Biochemist: The target is a WD repeat containing protein from rosids: MSAGLQITGWPAHDSAISSILFGPDETSIFSLGSDGKILEWSLHNQGQVLWSKDCSRFCDLESSKHCRHEMALDANGRRLLATSGLVRAPIYQVRGHMNGLRTLAHAAAITTVDWHPTLPIFLTGSADNSVRVTSIL

The starting minibinder is: GSPPVDVEIDVNAKGPLTDAQRKRVKREVWKVVDELVAEGVGPEDINIVVKIHINPFAKAAKRRRRAPRRGSPRTVRYELDLDD

Predicted complex (target, then binder):
């Protein structure tokens, strides 16, 4: 049996996909393009787009061409954290409308992100060699 | 509760970190957080600095750093050798 992930048929991003992340129960997939857009795709509805977010105002697209792109979901799949090439990283509510929430600033660009596997805390790592651990209540 | 805790993690590697090594570093950070939270330190009171040292010619050596004498009520230091 062959089982392949196929994003069918339509250009989701105007440019190359730079990062992919499975949802917590593998019913969906998140993609981040170098165009600064995040899309969530259904794995059960033949690639139907479930949610999208334009991250371009929170991203330095020139810096992003040459930086590591990372995304991380919290344990419940409700919050998505993404690197931006900037000193703050955006935090998105999956399938929600919350805008403008960002991490605290580092002295240099955030290059890595992660969520604690069970607690409502995340980390951000920066080119300034620091890691910040932050709690969301 | 506990007083604020400063954590320094010195990571030694012979080259740029691979994806597996980056994941290992993240796991070690979460282990440190879990230990401190279990001791009653709030996550907001944990401050972490990770320093990555890349030296292709370094000998594998354990370096134990003593706690700073002053300046912080509690400082915890870890050393992680990625190429061992």
């Amino acid at each position: 049996m062959s089982a392949g992930l196929q994003i069918t048929g339509w250009p989701a991003h105007d440019s190359a996909i730079s990062s992919i992340l499975f949802g917590p129960d593998e019913t969906s997939i998140f993609s981040l393009g170098s165009d600064g857009k995040i899309l969530e795709w259904s794995l059960h509805n033949q690639g139907q787009v479930l949610w999208s977010k334009d991250c371009s105002r929170f991203c330095d697209l020139e810096s992003s061409k040459h930086c590591r792109h990372e995304m991380a979901l919290d344990a419940n799949g409700r919050r998505l954290l993404a690197t931006s090439g900037l000193v703050r990283a955006p935090i998105y509510q999956v399938r929600g409308h919350m805008n403008g929430l960002r991490t605290l600033a580092h002295a240099a660009a955030i290059t890595t992100v992660d969520w604690h596997p069970t607690l409502p805390i995340f980390l951000t790592g920066s080119a300034d060699n620091s890691v910040r651990v932050t709690s969301i209540l | 509760g506990s007083p604020p805790v400063d954590v320094e993690i010195d990571v030694n590697a012979k080259g740029p970190l691979t994806d597996a090594q980056r994941k290992r570093v993240k796991r070690e950070v979460w282990k440190v957080v879990d230990e401190l939270v279990a001791e009653g330190v709030g996550p907001e009171d944990i401050n972490i600095v990770v320093k990555i040292h890349i030296n292709p010619f370094a000998k594998a050596a354990k370096r134990r750093r003593r706690a700073p004498r002053r300046g912080s009520p509690r400082t915890v230091r870890y050393e992680l050798d990625l190429d061992d």

Structural biologist: Every structure and binding outcome here is a computational prediction, not a measurement.

Biochemist: What happens with lysine in place of the binder's Pro43, isoleucine in place of Glu44 and serine in place of Ile48?

Structural biologist: Predicted affinity is lower. Pro43, in a loop, rests against target Ile121, and Ile48, on the second strand, against target Val133. Their polar replacements only graze the target, so lost hydrophobic packing is a likely cause.

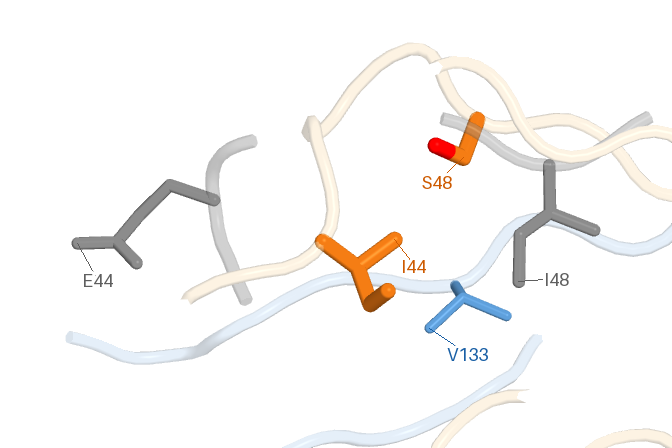
Serine in place of Ile48 and isoleucine in place of Glu44, with old side chains gray, new ones orange and target Val133 blue. These views use one predicted model apiece and draw its polar contacts as dashes; some don't hold up in repeat predictions, and the text doesn't count them.

Biochemist: And phenylalanine in place of Asp19, aspartate in place of Val33 and leucine in place of Ile48?

Structural biologist: This candidate ranks far lower, with no reliable placement on the target. In the template, our best design so far, Asp19 forms a salt bridge with target Arg68, while Val33 and Ile48 cover target Val133. A charge beside that valine is plausibly costly.

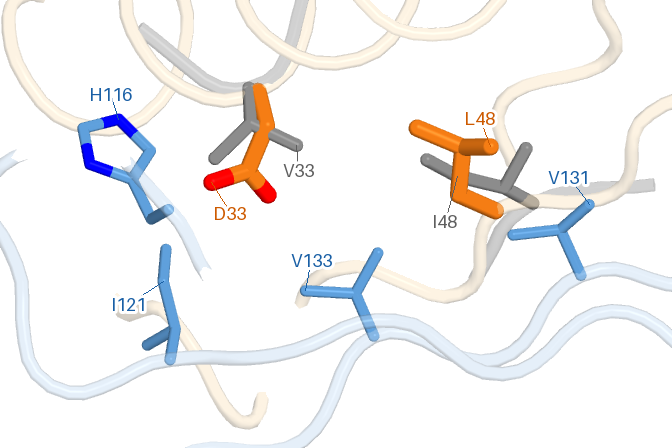
Leucine in place of Ile48 and aspartate in place of Val33, overlaid on the template's pose near target Val131 and Val133.

Biochemist: What about histidine in place of Trp30, tyrosine in place of Val49 and leucine in place of Val50?

Structural biologist: It is predicted to bind far worse, and its position is uncertain. Trp30, on the first helix, hydrogen-bonds to target Asp114 and lies against Trp115, His116, Pro117, Ile121, Phe122, Leu123 and Val133. Histidine probably cannot fill that site, though the strand changes may also matter.

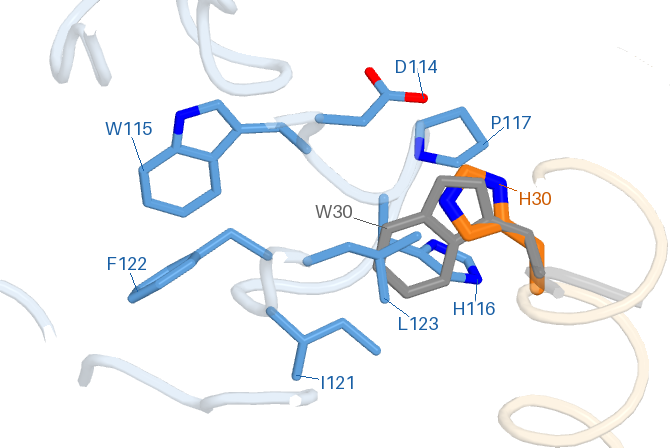
Histidine in place of Trp30, with target Asp114, Trp115 and Leu123.

Biochemist: Suppose we put alanine in place of Arg22, valine in place of Ile48 and isoleucine in place of Val50?

Structural biologist: Predicted binding is reduced. The two strand positions still meet target Val133 and Val131, but Ala22 loses arginine's contact with target Arg68, and binder Val29 comes off target Leu123. The helix may sit less snugly.

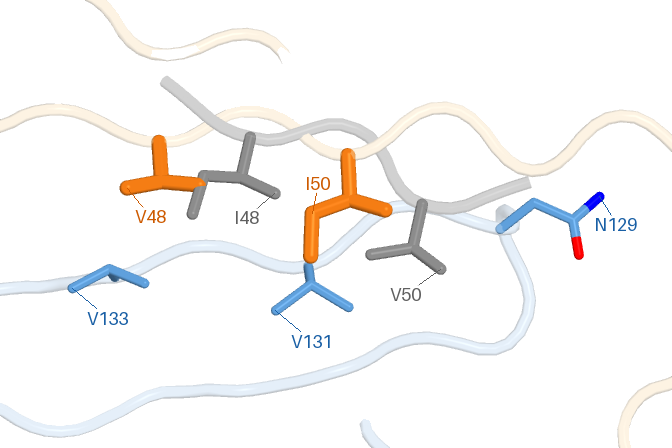
Isoleucine in place of Val50 and valine in place of Ile48, with target Val131 and Val133.

Biochemist: How about arginine in place of Lys26, phenylalanine in place of Trp30 and threonine in place of Val49?

Structural biologist: The predicted effect is negative. Arg26 keeps lysine's salt bridge to target Glu70 and adds one to Asp114. However, Phe30 lacks the ring nitrogen that bonds to target Asp114 and reaches less of the site, which may outweigh that gain.

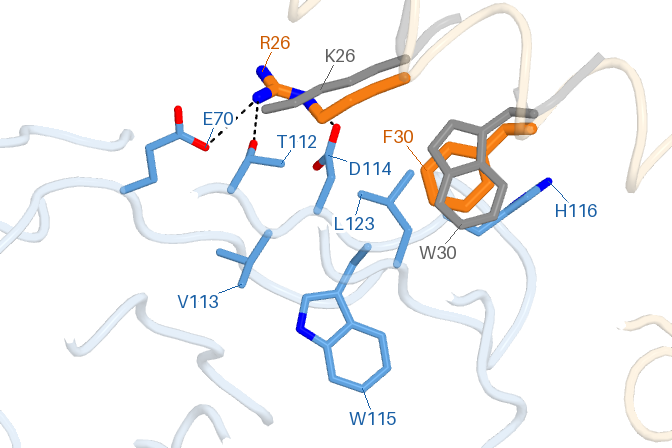
Phenylalanine in place of Trp30 and arginine in place of Lys26, with target Glu70 and Asp114.

Biochemist: And glycine in place of Val33, threonine in place of Asp34 and aspartate in place of Val49?

Structural biologist: Predicted affinity is much lower, without a trustworthy pose. Glycine has no side chain to cover target Val133 and tends to loosen helices. Asp34's hydrogen bond to target His116 may also go.

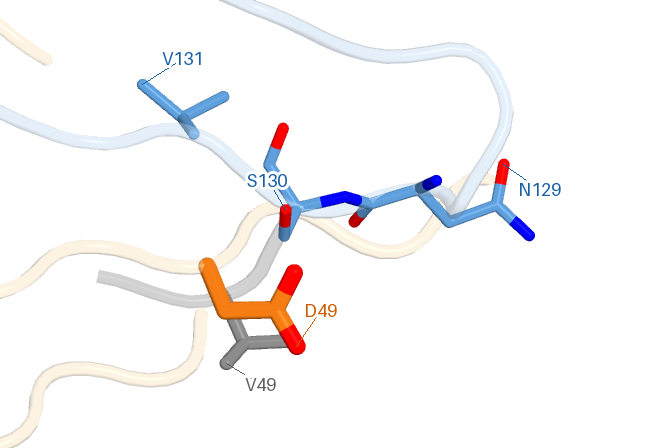
Aspartate in place of Val49, overlaid on the template's pose near target Asn129, Ser130 and Val131.

Biochemist: What of phenylalanine in place of Arg22, with alanine in place of both Glu44 and Lys51?

Structural biologist: That ranks lower. Position 22 trades target Arg68 for Thr112, while Val29 loses target Leu123 and Trp30 loses target Pro117. The ring's new contact apparently does not compensate.

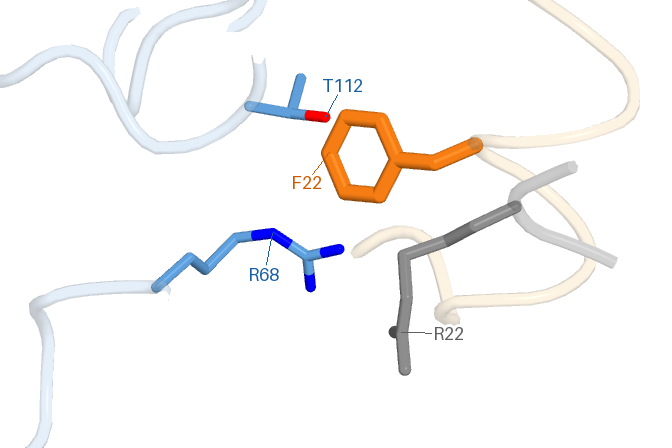
Phenylalanine in place of Arg22, with target Arg68 and Thr112.

Biochemist: What follows from glutamate in place of Asp19, methionine in place of Lys26 and histidine in place of Ile46?

Structural biologist: The candidate is predicted to bind worse. Met26 still lies against the target but lacks lysine's salt bridge to Glu70 and hydrogen bonds to Thr112 and the Val113 backbone. Glu19 leaves target Arg68 and approaches the like-charged Glu70. Both suggest poorer charge matching.

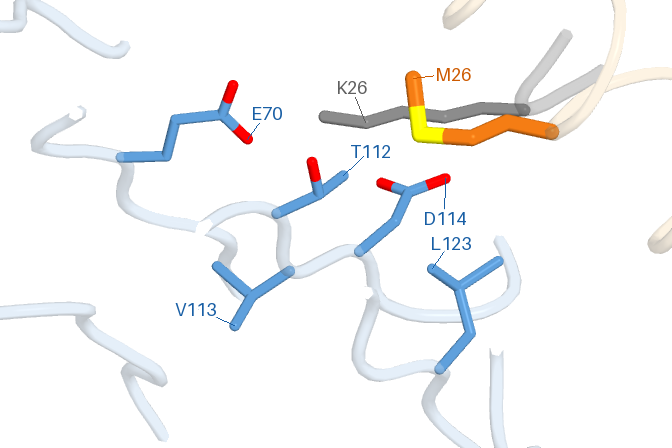
Methionine in place of Lys26, with target Glu70, Thr112 and Asp114.

Biochemist: Consider aspartate in place of Arg22, tyrosine in place of Asp34 and phenylalanine in place of Pro43.

Structural biologist: Predicted binding is sharply reduced. The original residues touch target Arg68, His116 and Ile121, respectively. The new rings might crowd the interface, but the pose is too uncertain to tell.

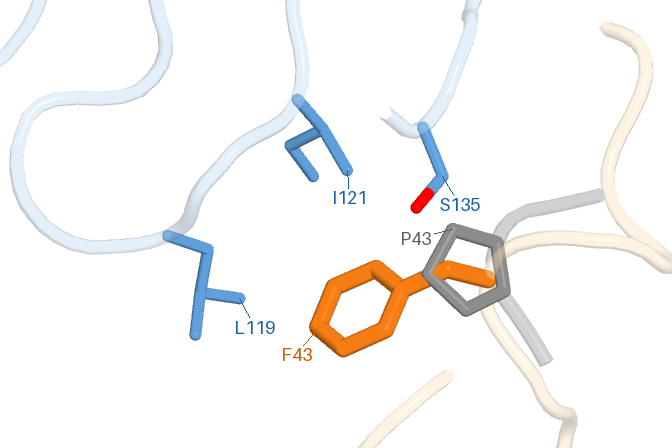
Phenylalanine in place of Pro43, overlaid on the template's pose near target Leu119, Ile121 and Ser135.

Biochemist: And glutamine in place of both Asp19 and Arg22, with leucine in place of Trp30?

Structural biologist: It ranks far lower and finds no convincing placement. Leucine offers neither tryptophan's broad face nor its hydrogen bond, a plausible cause, although both binder partners of target Arg68 change too.

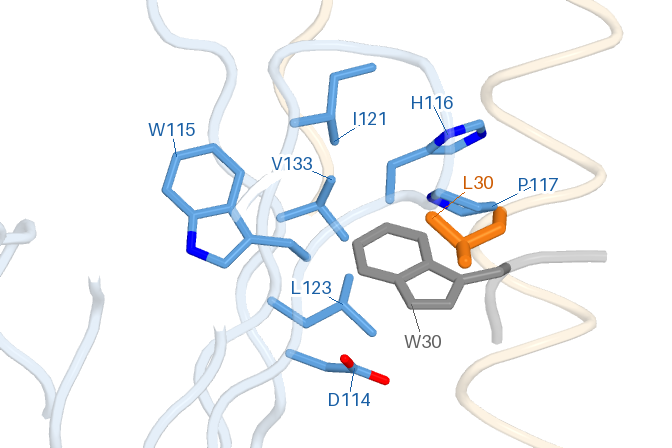
Leucine in place of Trp30, with target Asp114, Trp115 and His116.

Biochemist: What about arginine in place of Val29, leucine in place of Val33 and tyrosine in place of Glu44?

Structural biologist: The predicted effect is strongly negative, leaving no dependable pose. The template's two helix valines sit against target Leu123 and Val133, where longer side chains, especially charged ones, may fit poorly.

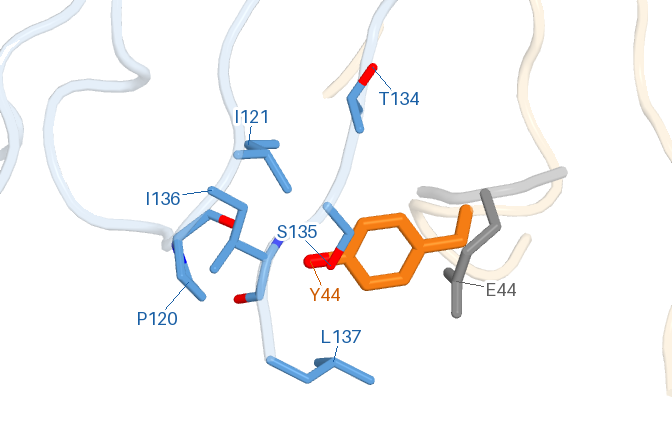
Tyrosine in place of Glu44, overlaid on the template's pose near target Ser135 and Leu137.

Biochemist: How does it fare with tyrosine in place of Lys26, glutamate in place of Asp34 and aspartate in place of Glu44?

Structural biologist: Predicted affinity is lower. Glu34 keeps the hydrogen bond to target His116, and Asp44 gains one to the backbone of target Ser135. But the salt bridges from position 26 to target Glu70 and from Asp19 to target Arg68 disappear, which probably costs more.

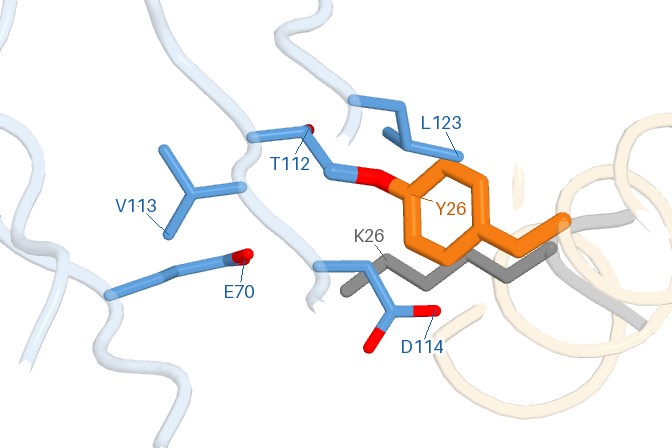
Tyrosine in place of Lys26, with target Glu70, Thr112 and Leu123.

Biochemist: And threonine in place of both Val49 and Ile52, with asparagine in place of Lys51?

Structural biologist: This is predicted to bind better and becomes the template. Thr49 settles against target Asn129, and Ile48 shifts from target Val133 to Val131, although Lys26 loses its bond to target Thr112. The strand may sit better, but no single change can take credit, and Thr49 also appears in an earlier, lower-ranking candidate.

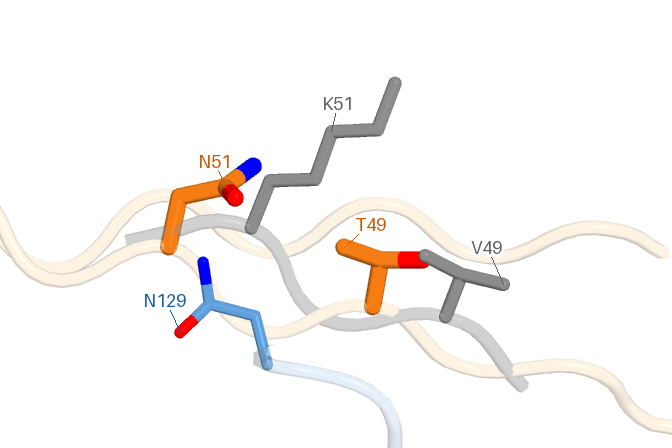
Threonine in place of Val49 and asparagine in place of Lys51, with target Asn129.

Biochemist: What comes of asparagine in place of Asp34, proline in place of Glu44 and isoleucine in place of Val50?

Structural biologist: It ranks lower than the new template. Asn34 still bonds to target His116, and Ile50 keeps the backbone pairing with target Asn129. Pro44 gives up the hydrogen bond that Glu44 now makes to the backbone of target Ser135, which may contribute.

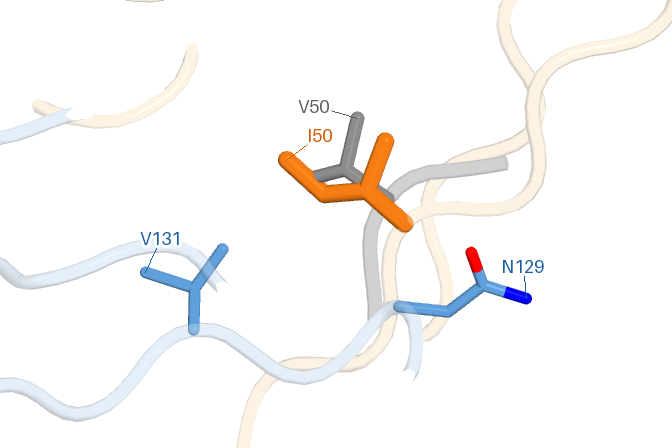
Isoleucine in place of Val50, with target Asn129 and Val131.

Biochemist: How about proline in place of Ser2, with leucine in place of both Val37 and Val76?

Structural biologist: Predicted binding is improved, and all three changes join the template. Leu37, on the first helix, just reaches target Leu119 and Ile121, and Pro43 gains contact with target Val133, while Trp30 loses target Pro117. Extra hydrophobic coverage may help. Pro2 and Leu76 make no consistent target contact, so any contribution is probably indirect.

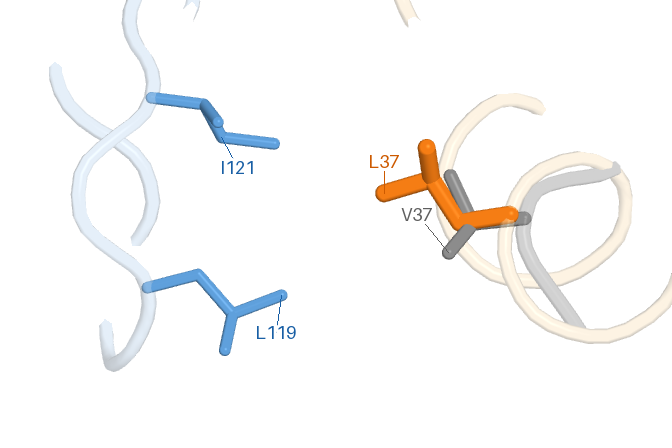
Leucine in place of Val37, with target Leu119 and Ile121.

Biochemist: And arginine in place of both Lys23 and Thr75, with aspartate in place of Arg74?

Structural biologist: Predicted binding is essentially unchanged, so the template stays. None of these positions steadily engages the target before or after, which may explain the tolerance.

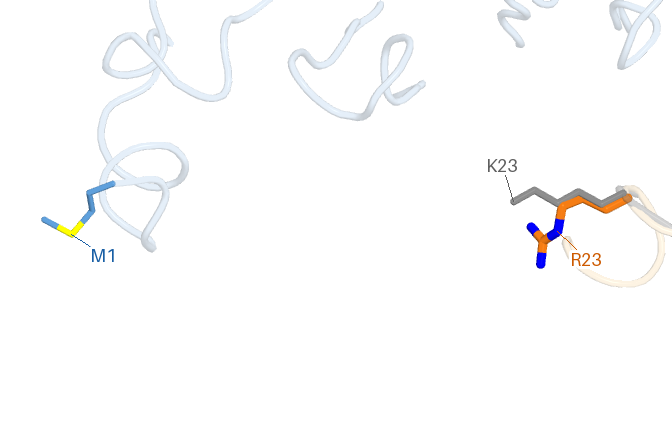
Arginine in place of Lys23, with target Met1.

Biochemist: What about isoleucine in place of Val29, lysine in place of Glu44 and proline in place of Asn47?

Structural biologist: The predicted effect is negative. The new residues only brush the target. Asp34 loses packing against target His116, yet Lys26 regains target Thr112 and Trp30 regains target Pro117, so the contacts give no clear explanation. Proline may disturb the second strand.

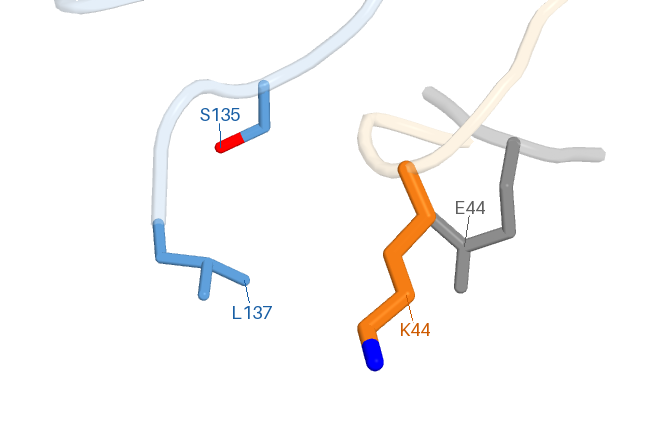
Lysine in place of Glu44, with target Ser135 and Leu137.

Biochemist: Suppose we put methionine in place of Arg22, tryptophan in place of Lys26 and histidine in place of Pro43?

Structural biologist: Predicted affinity is far lower. Trp26 leans on target Thr112, Leu123 and Val131 but forfeits the bonds to Glu70 and the Val113 backbone. Met22 loses target Arg68, and His43 moves from target Val133 to Thr134 and Ser135. Bulk seems a poor substitute for lysine's charge.

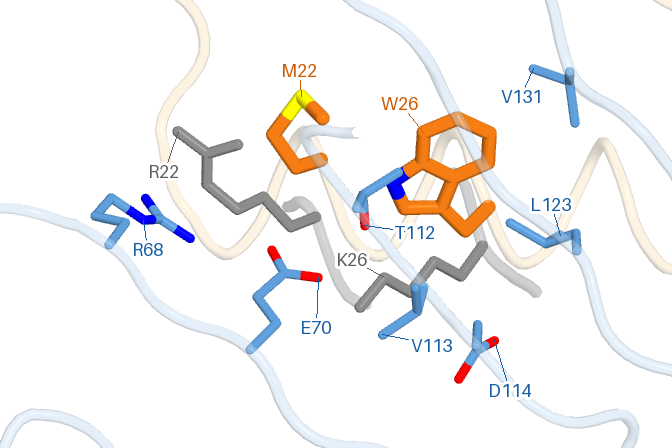
Tryptophan in place of Lys26 and methionine in place of Arg22, with target Arg68, Glu70 and Leu123.

Biochemist: And isoleucine in place of Val7, glutamate in place of Arg22 and valine in place of Leu37?

Structural biologist: It is predicted to bind much worse. Glu22 gains a salt bridge to target Arg68 but sits near the negative Glu70. Val37 no longer reaches the target, Ile7 makes no steady contact, and both Val33 and Pro43 come off target Val133. Repulsion and lost packing could both contribute.

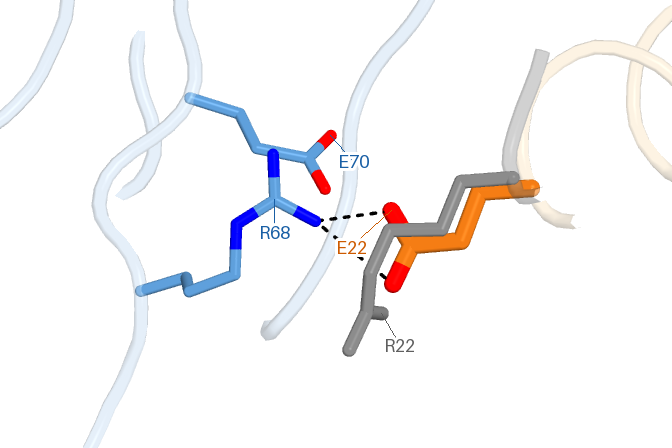
Glutamate in place of Arg22, with target Arg68 and Glu70.

Biochemist: Which design ranks highest overall?

Structural biologist: The template carrying Pro2, Leu37, Thr49, Asn51, Thr52 and Leu76 ranks far higher than the start and has a confidently predicted interface: GPPPVDVEIDVNAKGPLTDAQRKRVKREVWKVVDELLAEGVGPEDINITVNTHINPFAKAAKRRRRAPRRGSPRTLRYELDLDD

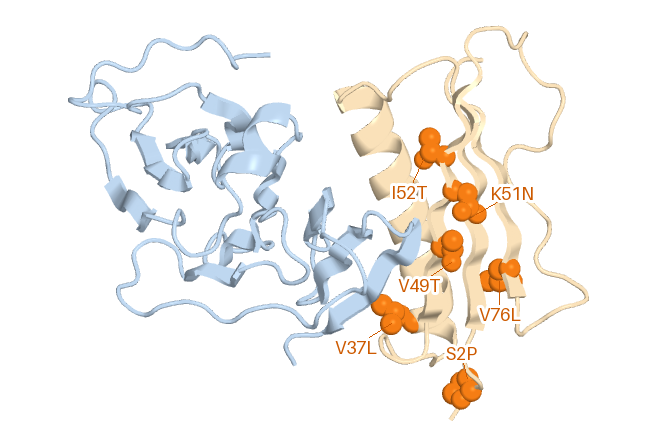
The final complex, with the target pale blue, the binder pale orange and side chains that differ from the start as orange spheres.

Biochemist: What does this target want from a binder?

Structural biologist: The predictions favor a helix with a positive side chain at 26, where lysine meets target Glu70 and the Val113 backbone, and tryptophan at 30, bonding to target Asp114 and filling the site around Trp115, Ile121 and Leu123. They also favor compact valine at 33 and proline at 43 over target Val133, a hydrogen-bonding partner for target His116 at 34, and perhaps leucine at 37. Arg22 lies against target Arg68 despite their like charges, and every candidate replacing it ranks lower.

On the strand, they favor hydrophobic Ile48 and Val50 covering target Val131, with backbone hydrogen bonds to target Val131 and Asn129, and small, polar Thr49 against that asparagine.

Because the changes come in groups, each preference is an inference. With that caution, the predictions argue against neutral residues at 26, smaller ones at 30, acidic ones at 22, and glycine, charge or extra bulk at 33.